Designing a small helical binder for TusC

The binder in this study covers a patch of TusC, a sulfurtransferase complex subunit from Ferrimonas, where a helix lies beside a strand near the end of the chain. Leucines, a tyrosine and a phenylalanine give the patch an oily character, with acidic side chains scattered around them.

The target sequence is: MANSTQLTVLFQRAPHGSVSGREGLDLLLLNASYDVVSAAAFVGDGVYQLLANQQPETVASKNHIVTFKALPMYDVDTILVCQQSLQERGISADQLIVDATIVAPSEIAALLGHSKEVLTF

The starting design, an 87-residue minibinder, is: SRAVRILKRKVLRLLRYIAGRGEHSFRVMKVAVKVAFMKVYGGISPALAERKAERLLSKADRLFNRKGYLTASGVEELARELERIVN

Co-folded model of the target and the binder:
Amino acid sequence: MANSTQLTVLFQRAPHGSVSGREGLDLLLLNASYDVVSAAAFVGDGVYQLLANQQPETVASKNHIVTFKALPMYDVDTILVCQQSLQERGISADQLIVDATIVAPSEIAALLGHSKEVLTF
Amino acid sequence: SRAVRILKRKVLRLLRYIAGRGEHSFRVMKVAVKVAFMKVYGGISPALAERKAERLLSKADRLFNRKGYLTASGVEELARELERIVN
């Protein structure tokens, strides 16, 4: 009887003006809508994906924020953020746009090791 | 049955959605298909659900590998295979 994660989307790159983070989020939600047991993890520069956009509020930035906040509604309850990555970048937990679980790098490594599929963005 | 009709609709919608897209979308589709078949056939036999999903996905792999994406005609071939698998 396995409760292993079937898909983990690992965010490790900053939003460099590309839609790469949006692609990872969209694919995560797509699989979750098919009842795939899914998780999200944020390491390195990927933690910047969880910061509120410093640009003026736009429809695109609001949709991105709303979509991340919708993850628990799709039963994506495993949202891990690397504690070391936050510390290295001077980011506090209250700056994150989602209620994520802040964990040691080893806990993220364990998640990835027990995931059947890992996609990196 | 109703469950089978829903399965066909969901899988076809997924295949059409990822048509023309790259490897990440294709890999996500495969995971979702396996889960969808397990939901419909797993109560009868998990092994049956796995065999049916693998029949479709083996063909999908061959079609994807030709060009690095699924073409519209490839999706239609998969739609016909899906009908055979569930009927």
């Amino acid at each position: 009887m396995a409760n292993s994660t079937q898909l983990t989307v690992l965010f490790q790159r900053a939003p460099h003006g590309s839609v790469s983070g949006r692609e990872g989020l969209d694919l995560l939600l797509l699989n979750a809508s098919y009842d795939v047991v899914s998780a999200a993890a944020f390491v390195g520069d990927g933690v910047y994906q969880l910061l509120a956009n410093q640009q003026p509020e736009t429809v695109a930035s609001k949709n991105h924020i709303v979509t991340f906040k919708a993850l628990p509604m799709y039963d994506v309850d495993t949202i891990l953020v690397c504690q070391q990555s936050l510390q290295e970048r001077g980011i506090s937990a209250d700056q994150l746009i989602v209620d994520a679980t802040i964990v040691a790098p080893s806990e993220i490594a364990a998640l990835l090791g027990h995931s059947k599929e890992v996609l990196t963005f | 049955s109703r469950a089978v009709r829903i399965l066909k609709r969901k899988v076809l919608r997924l295949l059409r959605y990822i048509a023309g897209r790259g490897e990440h979308s294709f890999r996500v589709m495969k995971v979702a298909v396996k889960v969808a078949f397990m939901k419909v056939y797993g109560g009868i036999s998990p092994a049956l659900a796995e065999r049916k999903a693998e029949r479709l996905l083996s063909k999908a792999d061959r079609l994807f590998n030709r060009k690095g994406y699924l073409t519209a005609s490839g999706v239609e071939e998969l739609a016909r295979e899906l009908e055979r698998i569930v009927n």

At the start, the binder's first helix rests against target Leu30 and Tyr34, while its second stretches from target Phe121 to Asp35. Each mutant is built on the running best and compared with it. All structures and outcomes here are computed predictions, and none has been tested in the lab.

Lys10Gln is predicted to make binding weaker. In the first helix, the lysine lies against target Tyr34 and forms a backbone hydrogen bond with it. Glutamine is shorter and may cover the ring less well, but the mutant cannot be placed reliably on the target.

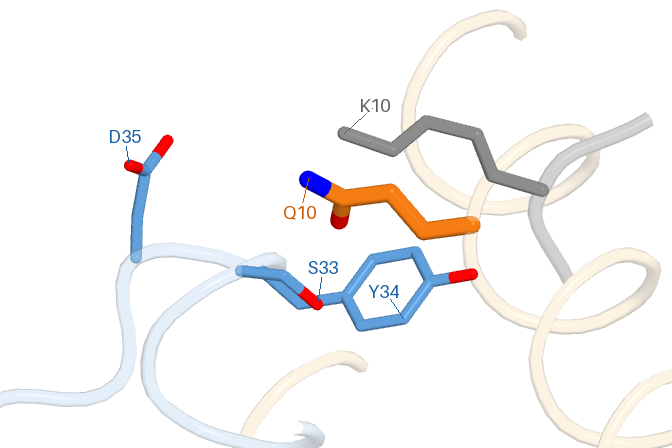
Lys10Gln near target Tyr34 and Asp35, with the old side chain in gray, the new one in orange and target residues in blue. These views use one predicted model apiece and draw its polar contacts as dashes; some don't hold up in repeat predictions, and the text doesn't count them.

The binder bearing His24Val/Val28Met is expected to engage the target less tightly than the running best does. Both positions are in the second helix, where His24 touches target Leu119 and Phe121, and Val28 meets target Leu27, Leu30 and Asn31. The new contacts are uncertain, and neither substitution can be blamed alone.

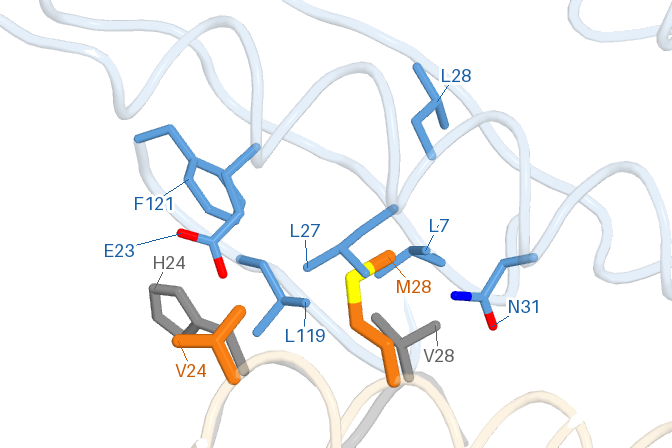
His24Val/Val28Met with target Leu27, Asn31, Leu119 and Phe121.

With Val35Leu, the modelled complex forms less readily. The valine, further along the second helix, nestles against target Asp35 and Val36. Leucine may be too long for that spot, though there is no dependable bound structure to confirm it.

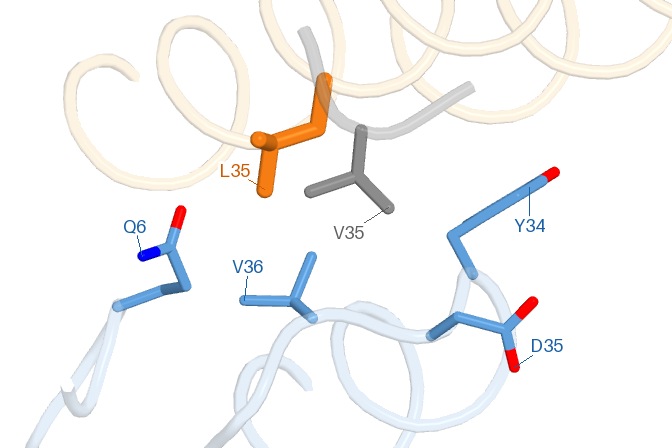
Val35Leu beside target Asp35 and Val36.

The Lys10Ala mutant is predicted to bind less strongly than the running best. Its position on the target is unresolved, but alanine lacks the long carbon chain that lysine lays against target Tyr34, a plausible reason for the loss.

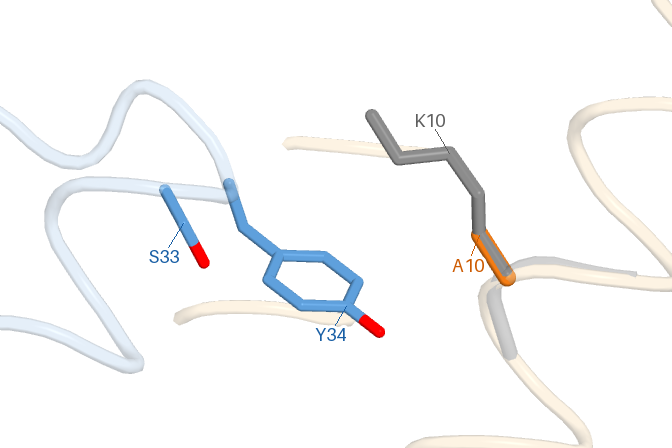
Lys10Ala, laid onto the earlier design's pose, near target Ser33 and Tyr34.

Arg13Glu makes predicted binding stronger. The arginine, in the first helix, has no lasting contact with the target, and the glutamate only grazes target Tyr34. So light a touch does not explain the gain. This mutant becomes the running best.

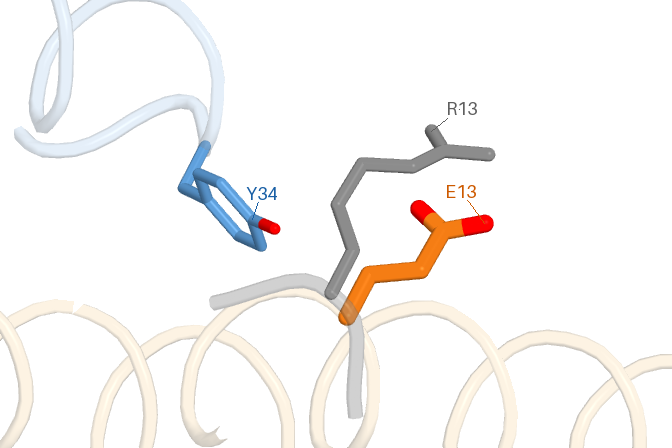
Arg13Glu beside target Tyr34.

The binder bearing Lys10Tyr/Leu14Ile is computed to engage the target far less tightly. Both original residues lean on target Tyr34, and Leu14 also reaches target Leu30. A bulky ring and a side chain branched close to the backbone could each disturb that fit, but their effects cannot be separated, and no clear binding arrangement emerges.

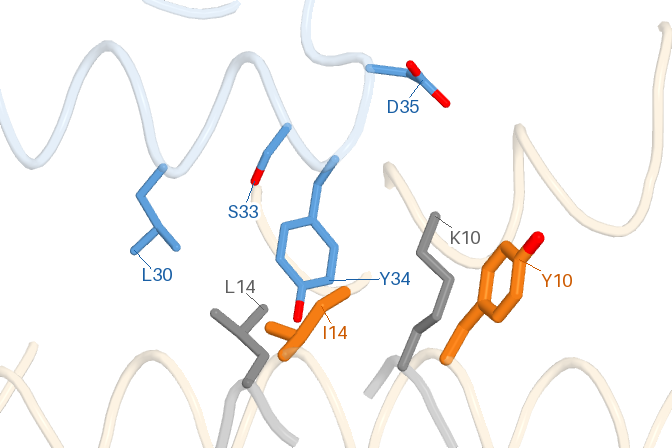
Lys10Tyr/Leu14Ile, laid onto the earlier design's pose, with target Leu30 and Tyr34.

With Arg27Glu, the complex is expected to form far less readily. From the second helix, the arginine makes a salt bridge to target Glu117, hydrogen bonds to the backbone of target Val118 and rests on target Leu119. The mutant's placement is uncertain, but a negative charge facing Glu117 would probably be repelled.

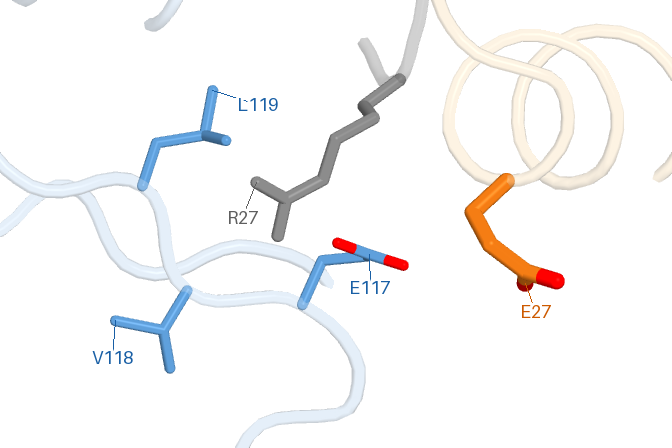
Arg27Glu, laid onto the earlier design's pose, with target Glu117, Val118 and Leu119.

The Val28Lys/Val31His mutant is predicted to bind far less strongly. Binder Val28 sits against target Leu27, Leu30 and Asn31, and binder Val31 against target Val36 and Glu117. Larger, polar side chains are probably hard to bury here, although the pair yields no trustworthy structure and either substitution could be responsible.

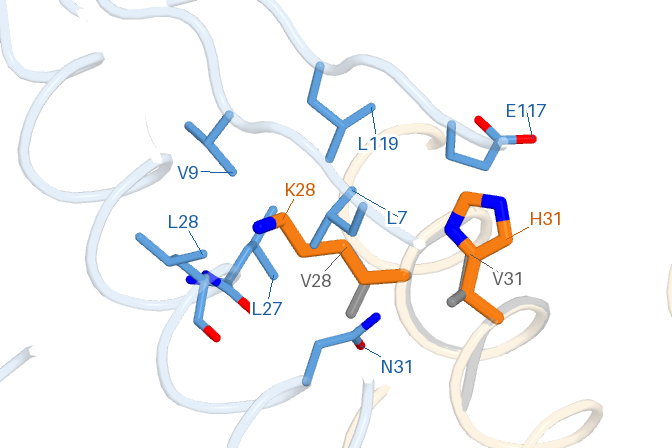
Val28Lys/Val31His, laid onto the earlier design's pose, among target Leu27, Asn31 and Glu117.

Ser25Ala makes modelled binding far stronger. Serine and alanine alike just brush target Leu27 from the second helix, so the contact changes lie elsewhere. Target Asp26 gains a hydrogen bond from binder Tyr17 and a salt bridge from binder Arg21, in a loop, while binder Val28 leaves target Leu30. Alanine favors helices and has no hydroxyl to bury, which may help this region settle. It joins Glu13 in the running best.

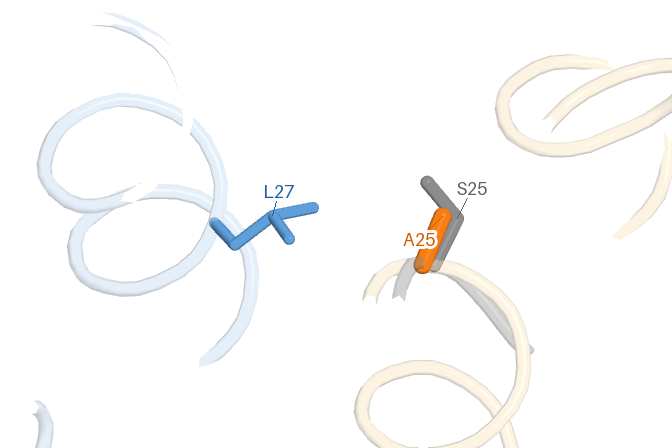
Ser25Ala next to target Leu27.

The binder bearing Val28Ala/Ala36Gln is predicted to engage the target far more tightly. Ala28 keeps the valine's contact with target Leu27 and now makes a backbone hydrogen bond with target Asn31. Later in the second helix, Gln36 hydrogen bonds to the backbone of target Tyr34, where alanine had no consistent partner.

Elsewhere, binder Glu13 gains a hydrogen bond to target Tyr34, binder His24 gains one to the backbone of target Thr120, and binder Tyr17 settles against target Asp26. In exchange, target Tyr34 loses its backbone bond with Lys10 and its contact with Ala32, and His24 leaves target Leu119. The helix may be seating more closely, but neither substitution can take sole credit. Both are carried forward.

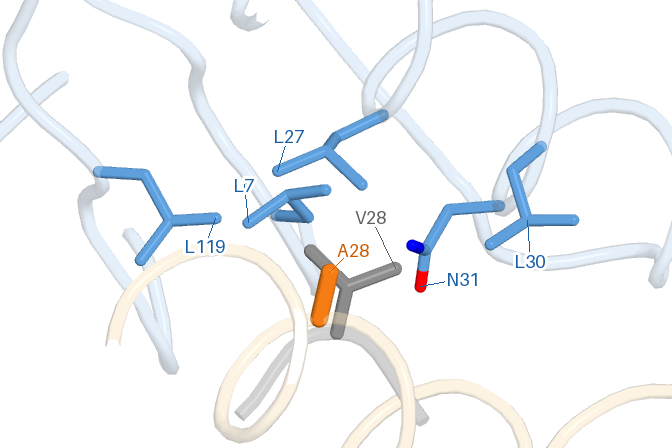
Val28Ala with target Leu27, Leu30 and Asn31.

With His24Asn, the modelled complex forms about as readily. Asparagine stays against target Phe121 but gives up the hydrogen bond to the backbone of target Thr120, suggesting that this bond is dispensable. The running best keeps its histidine.

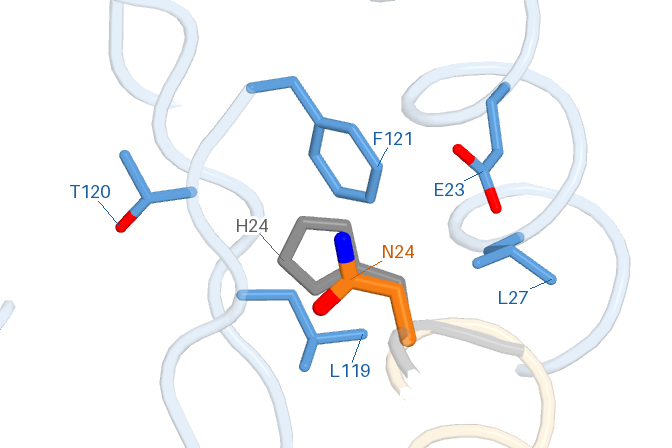
His24Asn near target Thr120 and Phe121.

The His24Arg/Arg80Glu mutant is expected to bind about as strongly as the running best. Arg24 retains the histidine's contacts, adds a salt bridge to target Glu23 and reaches target Leu119. Position 80, in the fourth helix, makes no regular contact before or after. Neither substitution is kept.

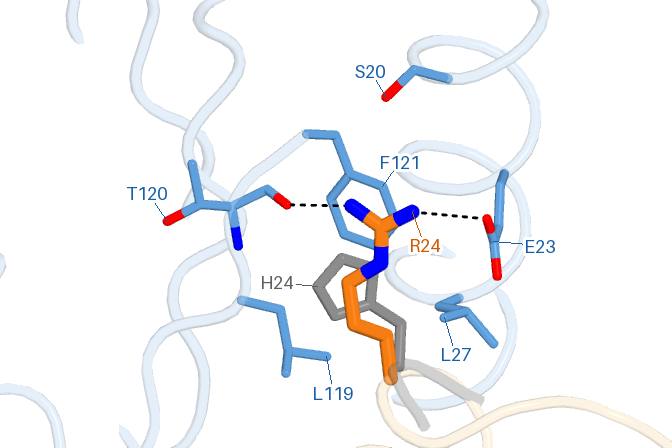
His24Arg, from the double mutant, with target Glu23, Leu119 and Phe121.

Ala25Phe makes predicted binding weaker. Alanine by now rests on target Leu27, and the ring touches both that residue and target Glu23. However, binder Tyr17 and Arg21 lose their hold on target Asp26, as though the added bulk props this end of the interface open.

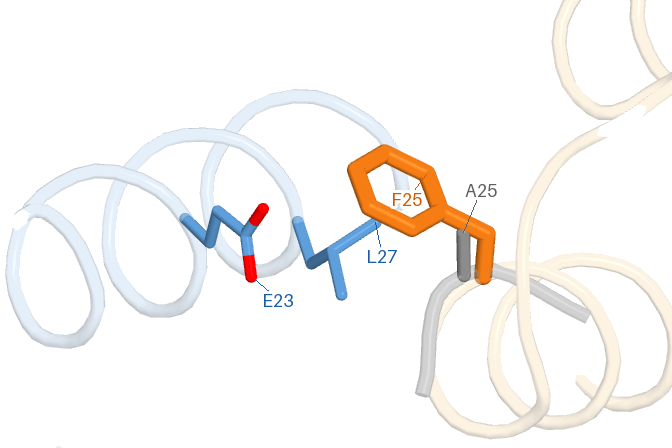
Ala25Phe beside target Glu23 and Leu27.

The binder bearing Lys10Met is computed to engage the target about as tightly as the running best does. Methionine still lies on target Tyr34, which gains backbone hydrogen bonds with binder positions 10 and 14 and a contact with Ala32. The bonds from Glu13 to target Tyr34 and from Ala32 to target Asn31 disappear. A long, flexible, largely nonpolar chain seems to matter more here than charge. Lysine stays.

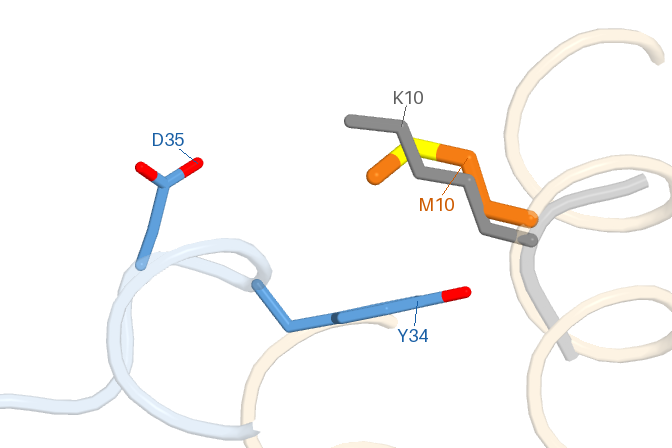
Lys10Met with target Tyr34 and Asp35.

With Gln36Phe, the complex is predicted to form less readily. Phenylalanine presses against target Tyr34, but its ring cannot replace glutamine's hydrogen bond to the backbone. Binder Glu13 and Ala32 also lose their bonds to target Tyr34 and Asn31, respectively, and Tyr17 no longer leans on target Asp26. The new nonpolar contact apparently cannot repay those losses.

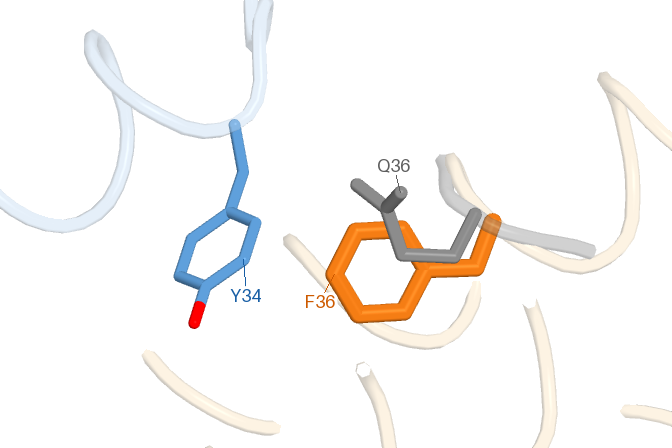
Gln36Phe beside target Tyr34.

The Arg27Val mutant is expected to bind about as strongly as the running best. Valine keeps the contact with target Leu119 while dropping the salt bridge to target Glu117 and the bond to target Val118. The damage from glutamate therefore probably reflects its charge more than the loss of those bonds. Arginine is retained.

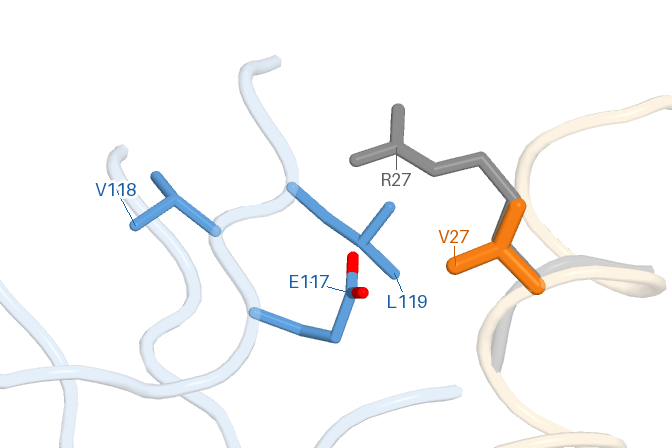
Arg27Val with target Glu117, Val118 and Leu119.

Val31Tyr makes computed binding far weaker. Tyrosine still touches target Val36 but trades target Glu117 for Gln6 and Lys116. Next door, binder Ala32 loses its backbone bond with target Asn31 and meets target Tyr34 instead. The ring seems too large for the space that valine fills.

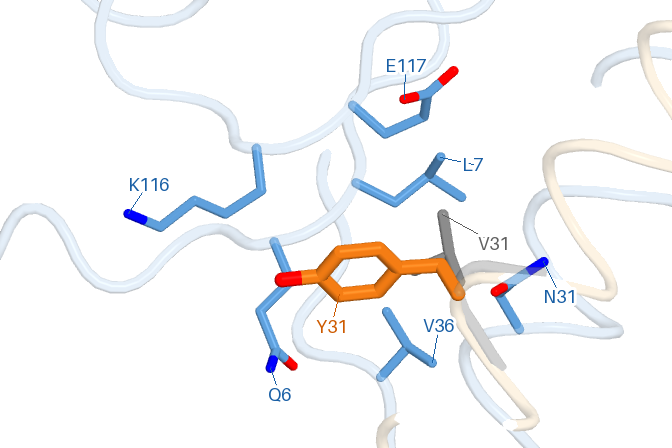
Val31Tyr among target Gln6, Val36, Lys116 and Glu117.

The binder bearing His24Arg alone is predicted to engage the target about as tightly as the running best does. Arginine again adds a salt bridge to target Glu23 and a contact with target Leu119. The cost of ordering and desolvating its long side chain may cancel the benefit, and it is not adopted.

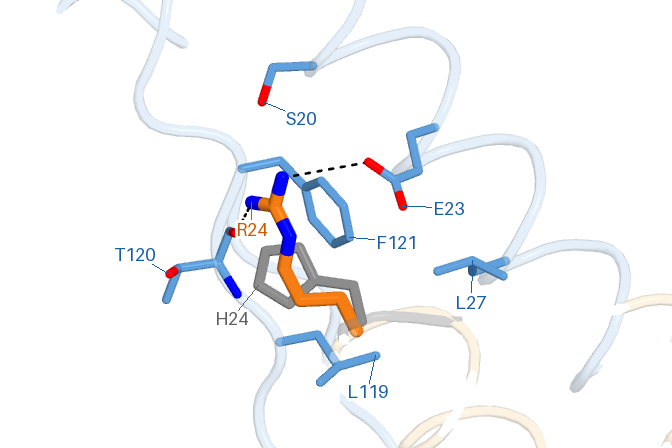
His24Arg with target Glu23, Leu119, Thr120 and Phe121.

The best design overall carries Arg13Glu/Ser25Ala/Val28Ala/Ala36Gln and is predicted to bind far more strongly than the start.

Its sequence is: SRAVRILKRKVLELLRYIAGRGEHAFRAMKVAVKVQFMKVYGGISPALAERKAERLLSKADRLFNRKGYLTASGVEELARELERIVN

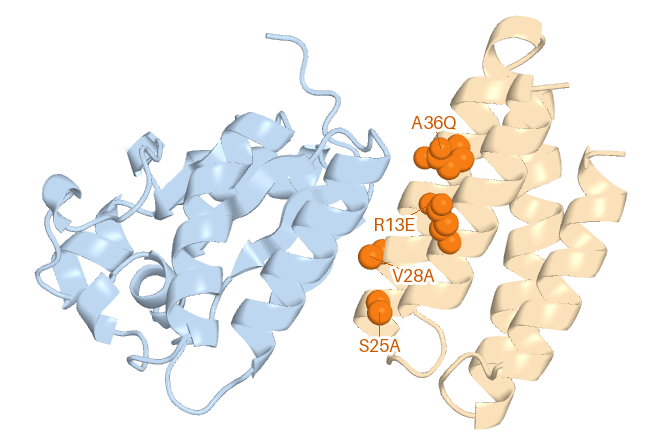
The final complex, with the target in pale blue, the binder in pale orange and side chains that differ from the start as orange spheres.

The predictions favor a binder whose second helix presents small, nonpolar side chains: alanines at 25 and 28 against target Leu27, and valines at 31 and 35 against target Val36. On the first helix, a long lysine or methionine at 10 joins Leu14 in covering target Tyr34. Polar contacts surround this core, with binder Glu13 and Gln36 bonding to target Tyr34, Tyr17 and Arg21 to target Asp26, and the untested Lys39 to target Asp35. Ala28 and Gln36 show their gain only as a pair.

There is more freedom along the target's strand, where binder position 24 accepts histidine, asparagine or arginine, and position 27 accepts arginine or valine. The predictions argue against a negative charge at 27, a shorter side chain at 10, phenylalanine in place of the hydrogen bond donor at 36, and extra bulk at 25, 31, 35 and probably 28.